# Editing a nanobody against an R3H domain protein

The target is an R3H domain protein from Candidatus Woesebacteria. Its binding site spans helices, strands and loops, and offers both acidic and basic side chains.

Target sequence: MTEEKVTVKLENFLEEYFKLIELEVTFNVVEEVEVVKVNLKTDGDVAGLLIGAKGKNIYSFQRLLNIIFNREEGQKNIVVNVDDWREKEEDRLEELARKTADHVKETGQPQNLYNLSASQRRIIHTFLAEFEGIKTESQGEGDERFLVVSAS

Starting nanobody: QVQLQESGGGLVQAGGSLRLSCAASGSGVRIIGAGWYRQAPGKEREFVAGITELGRTTYADSVKGRFTISRDNAKNTVYLQMNSLKPEDTAVYYCAVGVPGDDDDSSGPGGWDGYWGQGTQVTVSS

Numbering runs sequentially along each chain and follows no antibody scheme. All structures and effects here come from computed predictions, not from measurements. Each variant is made from, and compared with, the best design so far, called the working design.

## p.Gly111Pro

Gly111, in the binder's CDR3 loop, shares a backbone hydrogen bond with target Ser138. The variant's predicted affinity is much higher than that of the starting design. The Pro111 backbone bonds to target His125, and binder residues 108 and 109 gain contacts with target Arg145 and Glu137. Proline probably stiffens this glycine-rich loop in a suitable shape. The edit is carried forward.

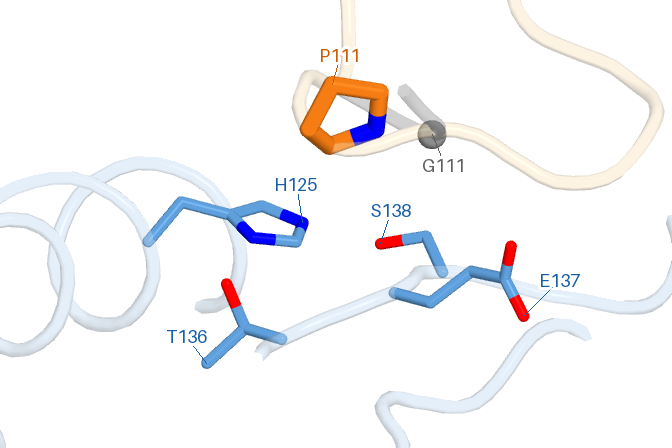
The p.Gly111Pro site near target His125, Glu137 and Ser138, with the old side chain gray, the new one orange and target residues blue. Only one of the repeated predictions is pictured each time, with dashes for its possible hydrogen bonds; the text goes by what most predictions agree on, which may be fewer bonds.

## p.Thr58Val + p.Gly101Asp + p.Trp112Phe

In CDR2, Thr58 hydrogen-bonds to the backbone of target Thr126 and rests against Thr126 and Glu130. In CDR3, Gly101 has no steady partner, and Trp112 lies against target Arg122. Predicted affinity stays about the same, and the edits are dropped. Val58 loses the hydrogen bond, but it and Phe112 preserve the packing, while Asp101 only grazes target Lys56 and Ser60.

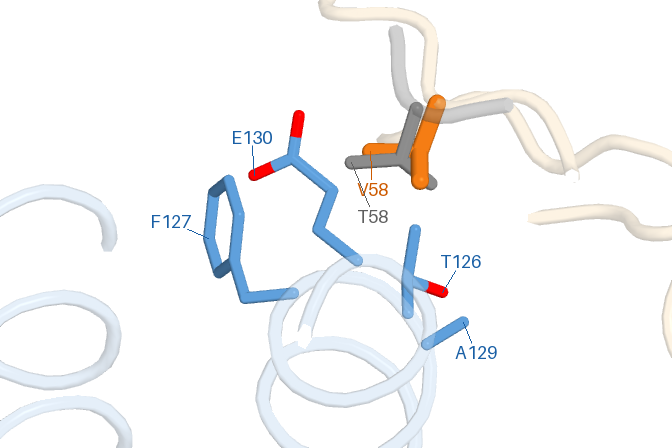
The p.Thr58Val site with target Thr126, Phe127 and Glu130.

## p.Thr58Val + p.Gly110Leu

The Thr58 edit, beside target Thr126 and Glu130, now accompanies one at Gly110, whose backbone pairs with that of target Ser138. The binder's modelled hold is essentially unchanged, so neither is kept. Val58 again preserves the packing and Leu110 the backbone bond, which plausibly needs no particular side chain.

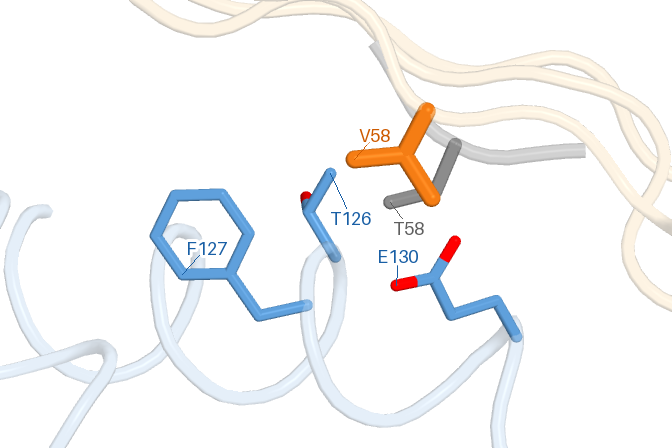
The p.Thr58Val site beside target Thr126, Phe127 and Glu130.

## p.Leu54Ile + p.Gly101Arg

Leu54 of CDR2 nestles against target Arg86, Glu87 and Glu90, with a backbone hydrogen bond to Glu90; Gly101 has no lasting contact. Once these edits are made, the predicted interaction is severely undermined, and both are discarded. The binder shifts, and Ile54 keeps its neighbours but loses the bond. Arg101 brushes target Arg63. Either isoleucine's branching near the backbone or repulsion between the arginines could be responsible.

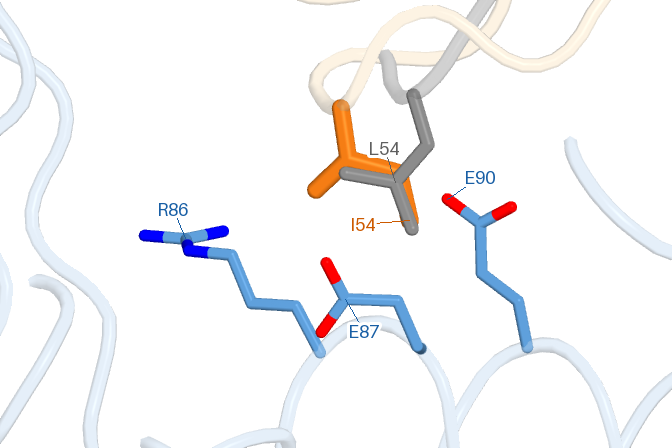
The p.Leu54Ile site with target Arg86, Glu87 and Glu90.

## p.Pro100Glu

The backbone of CDR3 Pro100 hydrogen-bonds to target Arg63. Predicted binding is largely unaffected, and the working design stands. Glu100 bonds to target Gln62 and leans on Arg63, but framework Asn73 loses touch with target Val35 and Asn77. Gains and losses may cancel.

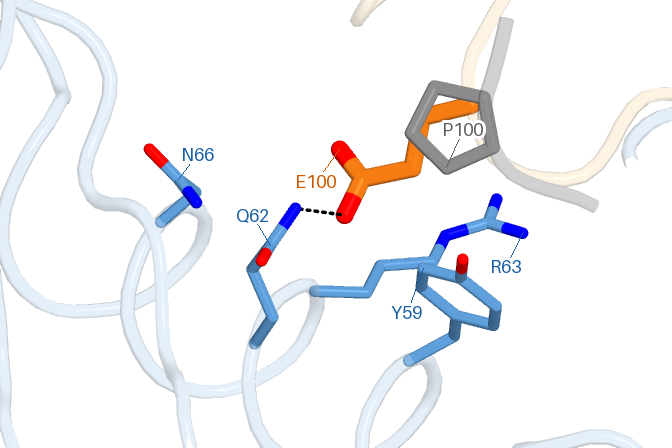
The p.Pro100Glu site with target Gln62, Arg63 and Asn66.

## p.Asp113Tyr

Asp113 of CDR3 forms salt bridges with target Arg121 and Arg145, hydrogen-bonds to His125 and Ser138, and also contacts Ala118 and Arg122. Judged against the working design, the edit confers greatly diminished predicted binding and is rejected. The variant cannot be placed reliably on the target, so its contacts are unknown. A bulky, neutral ring presumably cannot replace a small carboxylate in this basic pocket.

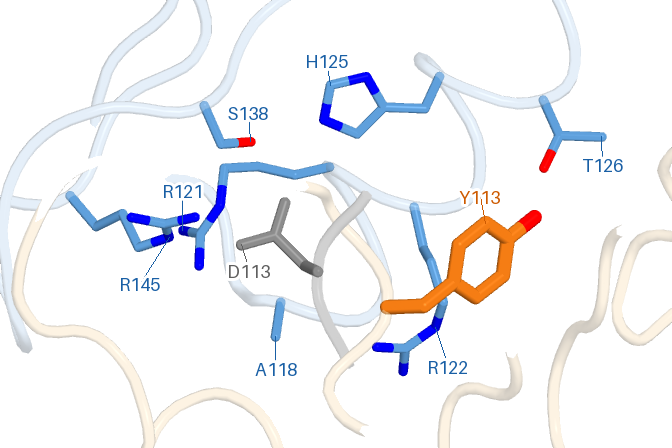
The p.Asp113Tyr variant laid onto the earlier pose, with target Arg121, His125, Ser138 and Arg145.

## p.Leu54Tyr + p.Ser107Gly

Leu54 sits against target Arg86, Glu87 and Glu90, while CDR3 Ser107 skims target Glu141 and Arg145. This variant's affinity appears far lower in the prediction, and it is set aside. The binder moves: Tyr54 meets target Lys37, Val79 and Arg86, binder Thr52 loses target Glu90, and Gly107 only skims Arg145. Both Leu54 replacements coincide with a shift, suggesting that leucine's shape matters, though neither is tested alone.

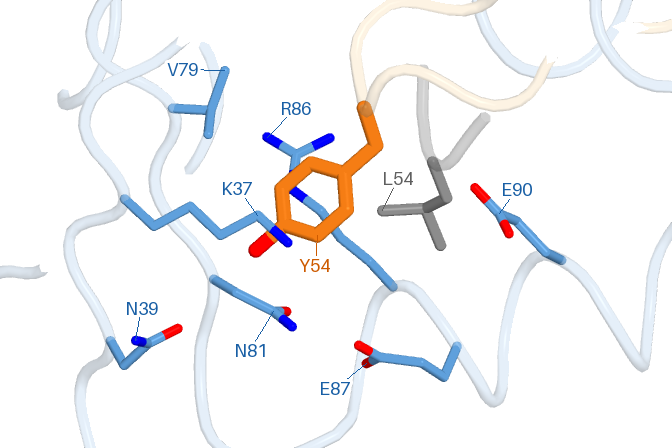
The p.Leu54Tyr site with target Lys37, Val79, Arg86 and Glu90.

## p.Arg56Lys + p.Tyr59Phe + p.Asp102Ser

In CDR2, Arg56 forms salt bridges with target Glu90, Asp91 and Glu94 and lies against Phe127, while the Tyr59 backbone bonds to target Glu130. CDR3 Asp102 pairs with target Arg122. Predicted affinity goes down, and none of the edits is kept. Lys56 reaches only Glu94, Phe59 retains the backbone bond, and Ser102 loses Arg122. Lysine may span the acidic patch less well, but the edits cannot be separated.

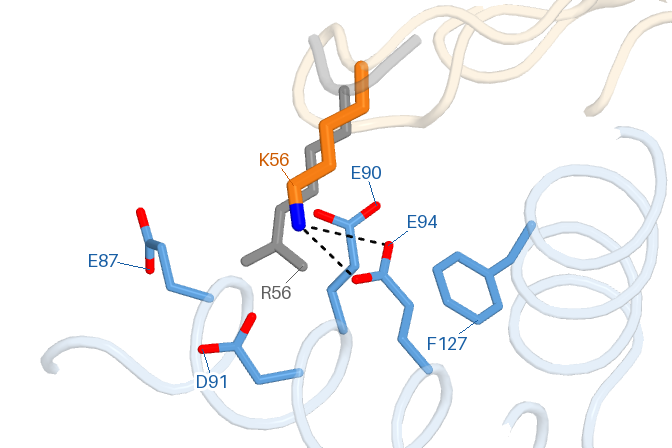
The p.Arg56Lys site with target Glu90, Asp91, Glu94 and Phe127.

## p.Gly28Ser + p.Ile32Phe + p.Asp102Asn

In CDR1, Gly28 lightly touches target Arg63 and Ile67, and Ile32 rests on target Tyr59; Asp102 pairs with target Arg122. With these edits, the modelled hold loosens sharply, so the working design stays. Ser28 finds no steady partner, Phe32 lies against target Asn77 and Val79, and Asn102 bonds to target Arg63. Binder Thr52 also loses target Glu90. The larger ring may disturb the fit, though no edit is isolated.

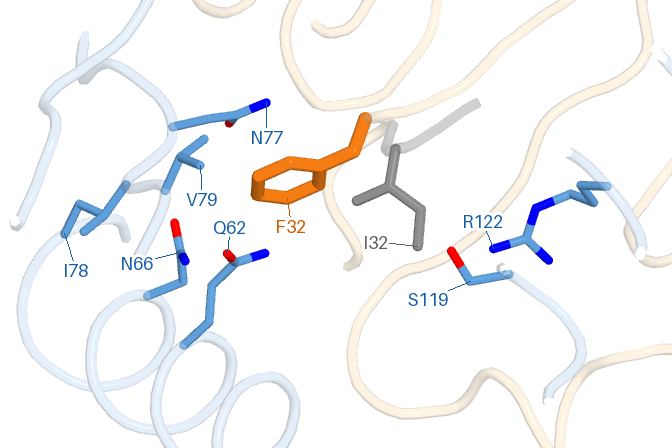
The p.Ile32Phe site with target Asn77, Ile78 and Val79.

## p.Trp112Phe

Here Trp112, which lies against target Arg122, is edited alone. The computed interaction is preserved at about the same strength, and the edit is not adopted. Phe112 makes the same contact, so a smaller aromatic face seems sufficient against the arginine.

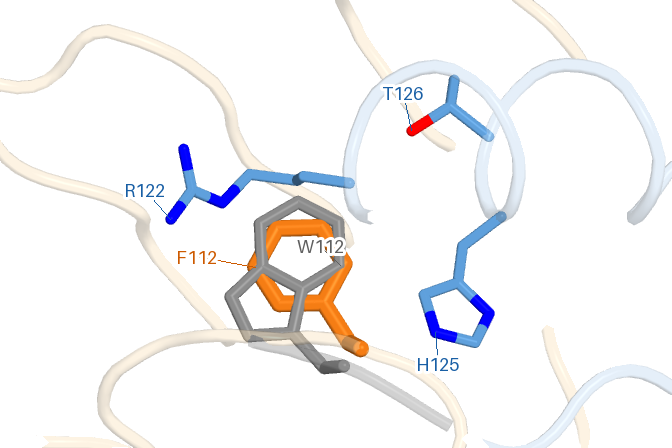
The p.Trp112Phe site with target Arg122, His125 and Thr126.

## p.Thr52Val + p.Ser106Thr

Thr52 of CDR2 hydrogen-bonds to target Glu90 and touches Thr126 and Phe127; CDR3 Ser106 rests against target Arg145. Predicted binding is about the same, and neither edit is retained. Val52 gives up Glu90 but adds target Ile123, while Thr106 only brushes Arg145. Nonpolar packing may compensate for the lost bond.

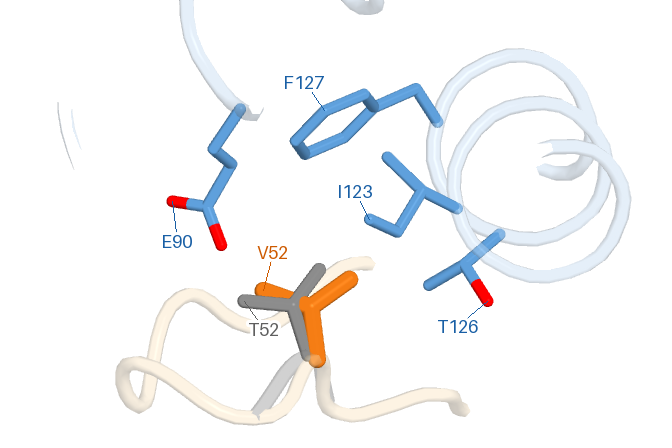
The p.Thr52Val site with target Glu90, Ile123, Thr126 and Phe127.

## p.Gly28Leu + p.Gly108Leu + p.Gly114Leu

Gly28 grazes target Arg63 and Ile67. In CDR3, the Gly108 backbone bonds to target Glu141 and Arg145, and Gly114 is in faint contact with target Arg122. Against the working design, these edits confer much weaker predicted binding and are discarded. Leu28 has no steady contact, while Leu108 meets target Ala118 and Leu114 meets Arg122. The binder shifts and its Thr52 loses target Glu90, perhaps because the added bulk distorts the loops.

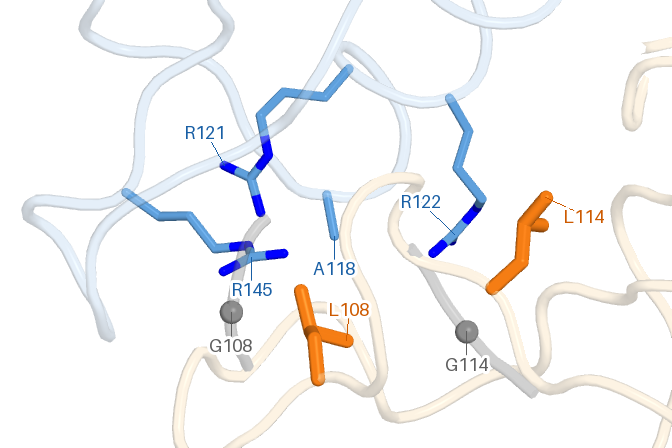
The p.Gly108Leu and p.Gly114Leu sites, with the old binder laid onto the new pose, near target Ala118, Arg122 and Arg145.

## p.Arg56Asn

Arg56, the partner of target Glu90, Asp91, Glu94 and Phe127, is now edited alone. The variant's predicted affinity is lower, and arginine stays. Asn56 makes only a hydrogen bond to Glu90. Together with the lysine variant, this suggests that the acidic patch favors arginine's reach and broad charged group.

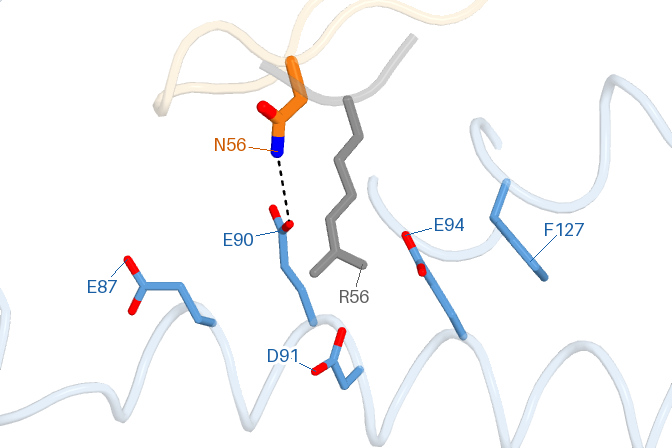
The p.Arg56Asn site with target Glu90, Asp91, Glu94 and Phe127.

## p.Gly33Asp + p.Thr58Val + p.Gly101Asp

Gly33 of CDR1 and Gly101 have no steady partners, while Thr58 contacts target Thr126 and Glu130. Predicted affinity goes up, and all three edits enter the working design. Asp33 forms a salt bridge with target Arg122, Asp101 forms one with target Arg63, and Val58 adds contact with target Phe127. The latter two edits brought no gain in earlier combinations, which points toward Asp33, although it is never tested alone.

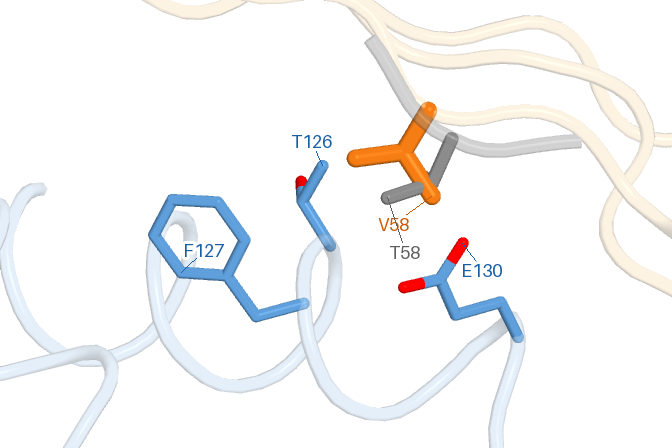
The p.Thr58Val site near target Thr126, Phe127 and Glu130.

## p.Arg30Asn

Arg30 of CDR1 hydrogen-bonds to the side chain and backbone of target Asn70 and touches Asn77. The modelled hold is about the same, and the edit is not kept. Asn30 retains only Asn77, but binder Ile32 gains target Tyr59 and binder Asp103 gains packing with target Ala118, possibly offsetting the loss.

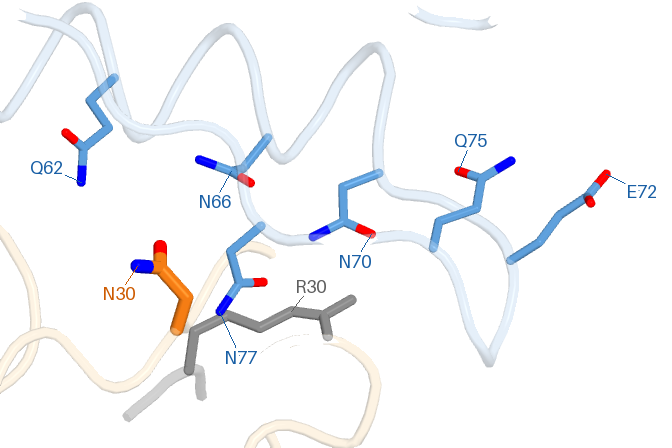
The p.Arg30Asn site with target Asn66, Asn70 and Asn77.

## p.Val29Leu + p.Asp102Gly

Val29 of CDR1 makes no steady contact, and Asp102 has its salt bridge with target Arg122. Once these edits are made, the predicted interaction is strengthened, and both are carried forward. Their own contacts do not explain this: Leu29 has no partner, and Gly102 merely grazes target Arg63. Elsewhere, binder Ile31, Asn73 and Val99 gain hydrogen bonds to target Asn77, Glu34 and Arg122, respectively, and binder Asp104 no longer crowds the like-charged target Asp143. The loops may settle better, with Asp33 already supplying Arg122 with an acid.

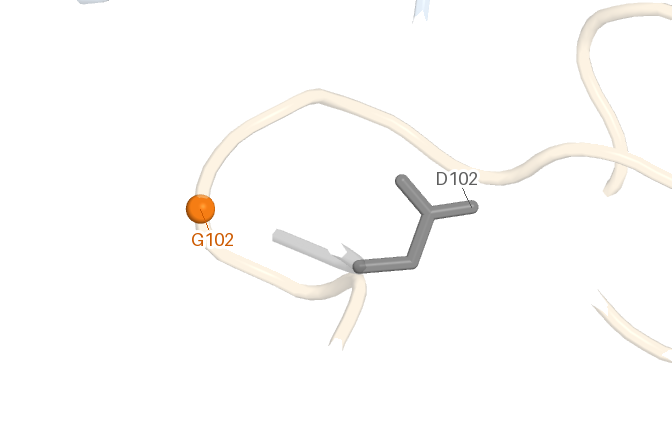
The p.Asp102Gly site, with the old binder laid onto the new pose and no target residue close enough to draw.

## p.Arg30Asn on the updated working design

Arg30 still hydrogen-bonds to target Asn70 and now also rests against it. Predicted binding suffers, so arginine remains. Asn30 scarcely reaches target Asn66 and Asn77. Binder Ile31 loses its bond to Asn77, and framework Arg71 and Asn73 lose theirs to target Glu34. Arg30 may now support this wider network, which would explain why the same edit was tolerated before.

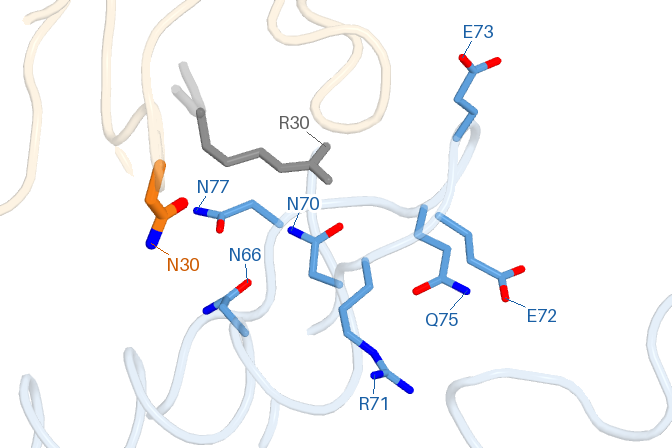
The p.Arg30Asn site beside target Asn66, Asn70 and Asn77.

## p.Val99Thr + p.Pro100Glu + p.Gly108Glu

In CDR3, Val99 and Gly108 make backbone hydrogen bonds to target Arg122 and Arg145, respectively, and Pro100 now lacks a steady partner. Judged against the working design, the edits confer no clear change in predicted binding and are not adopted. Both backbone bonds survive. Glu100 gains a salt bridge with target Arg63, perhaps offset by binder Asn73 losing target Glu34.

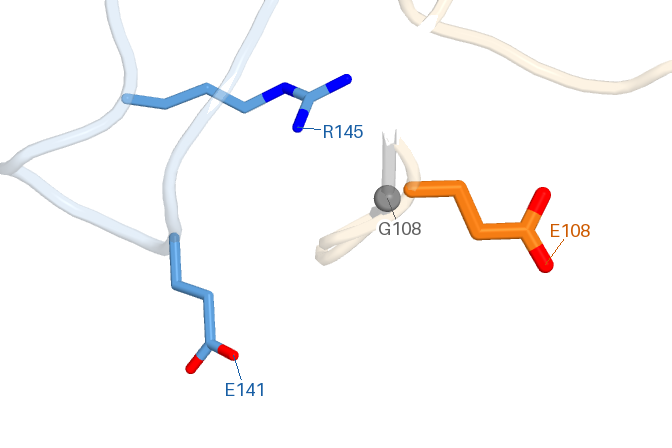
The p.Gly108Glu site with target Glu141 and Arg145.

## What this target wants from a binder

The best design carries p.Val29Leu + p.Gly33Asp + p.Thr58Val + p.Gly101Asp + p.Asp102Gly + p.Gly111Pro. Its modelled interface is confident, and its predicted binding is far better than the starting design's.

Final sequence: QVQLQESGGGLVQAGGSLRLSCAASGSGLRIIDAGWYRQAPGKEREFVAGITELGRTVYADSVKGRFTISRDNAKNTVYLQMNSLKPEDTAVYYCAVGVPDGDDDSSGPGPWDGYWGQGTQVTVSS

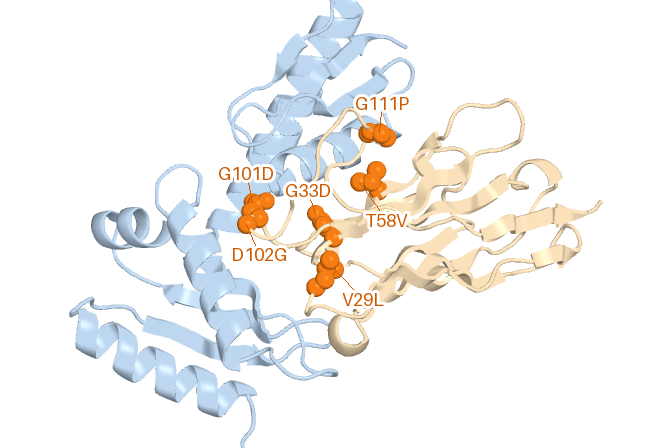
The whole final complex, with the target pale blue, the binder pale orange and side chains that differ from the start as orange spheres.

The predictions favor matching the target's charged patches. Its basic face takes binder Asp113 between target Arg121 and Arg145, and binder Asp33 beside target Arg122. Its acidic patch around Asp91 and Glu94 suits binder Arg56, with Leu54 fitting alongside. In the final setting, binder Arg30 is favored at target Asn70.

They also favor proline at binder position 111, with the neighbouring backbone bonded to target Ser138. Position 112 accepts either tryptophan or phenylalanine, and positions 52 and 58 tolerate threonine or valine.

The predictions argue against tyrosine at binder position 113 and against shortening Arg56. Less certainly, since the edits came in groups, they discourage replacing Leu54, enlarging Ile32 or filling several loop glycines with leucine. Extra salt bridges alone promise little: what seems to count is whether the surrounding contacts hold.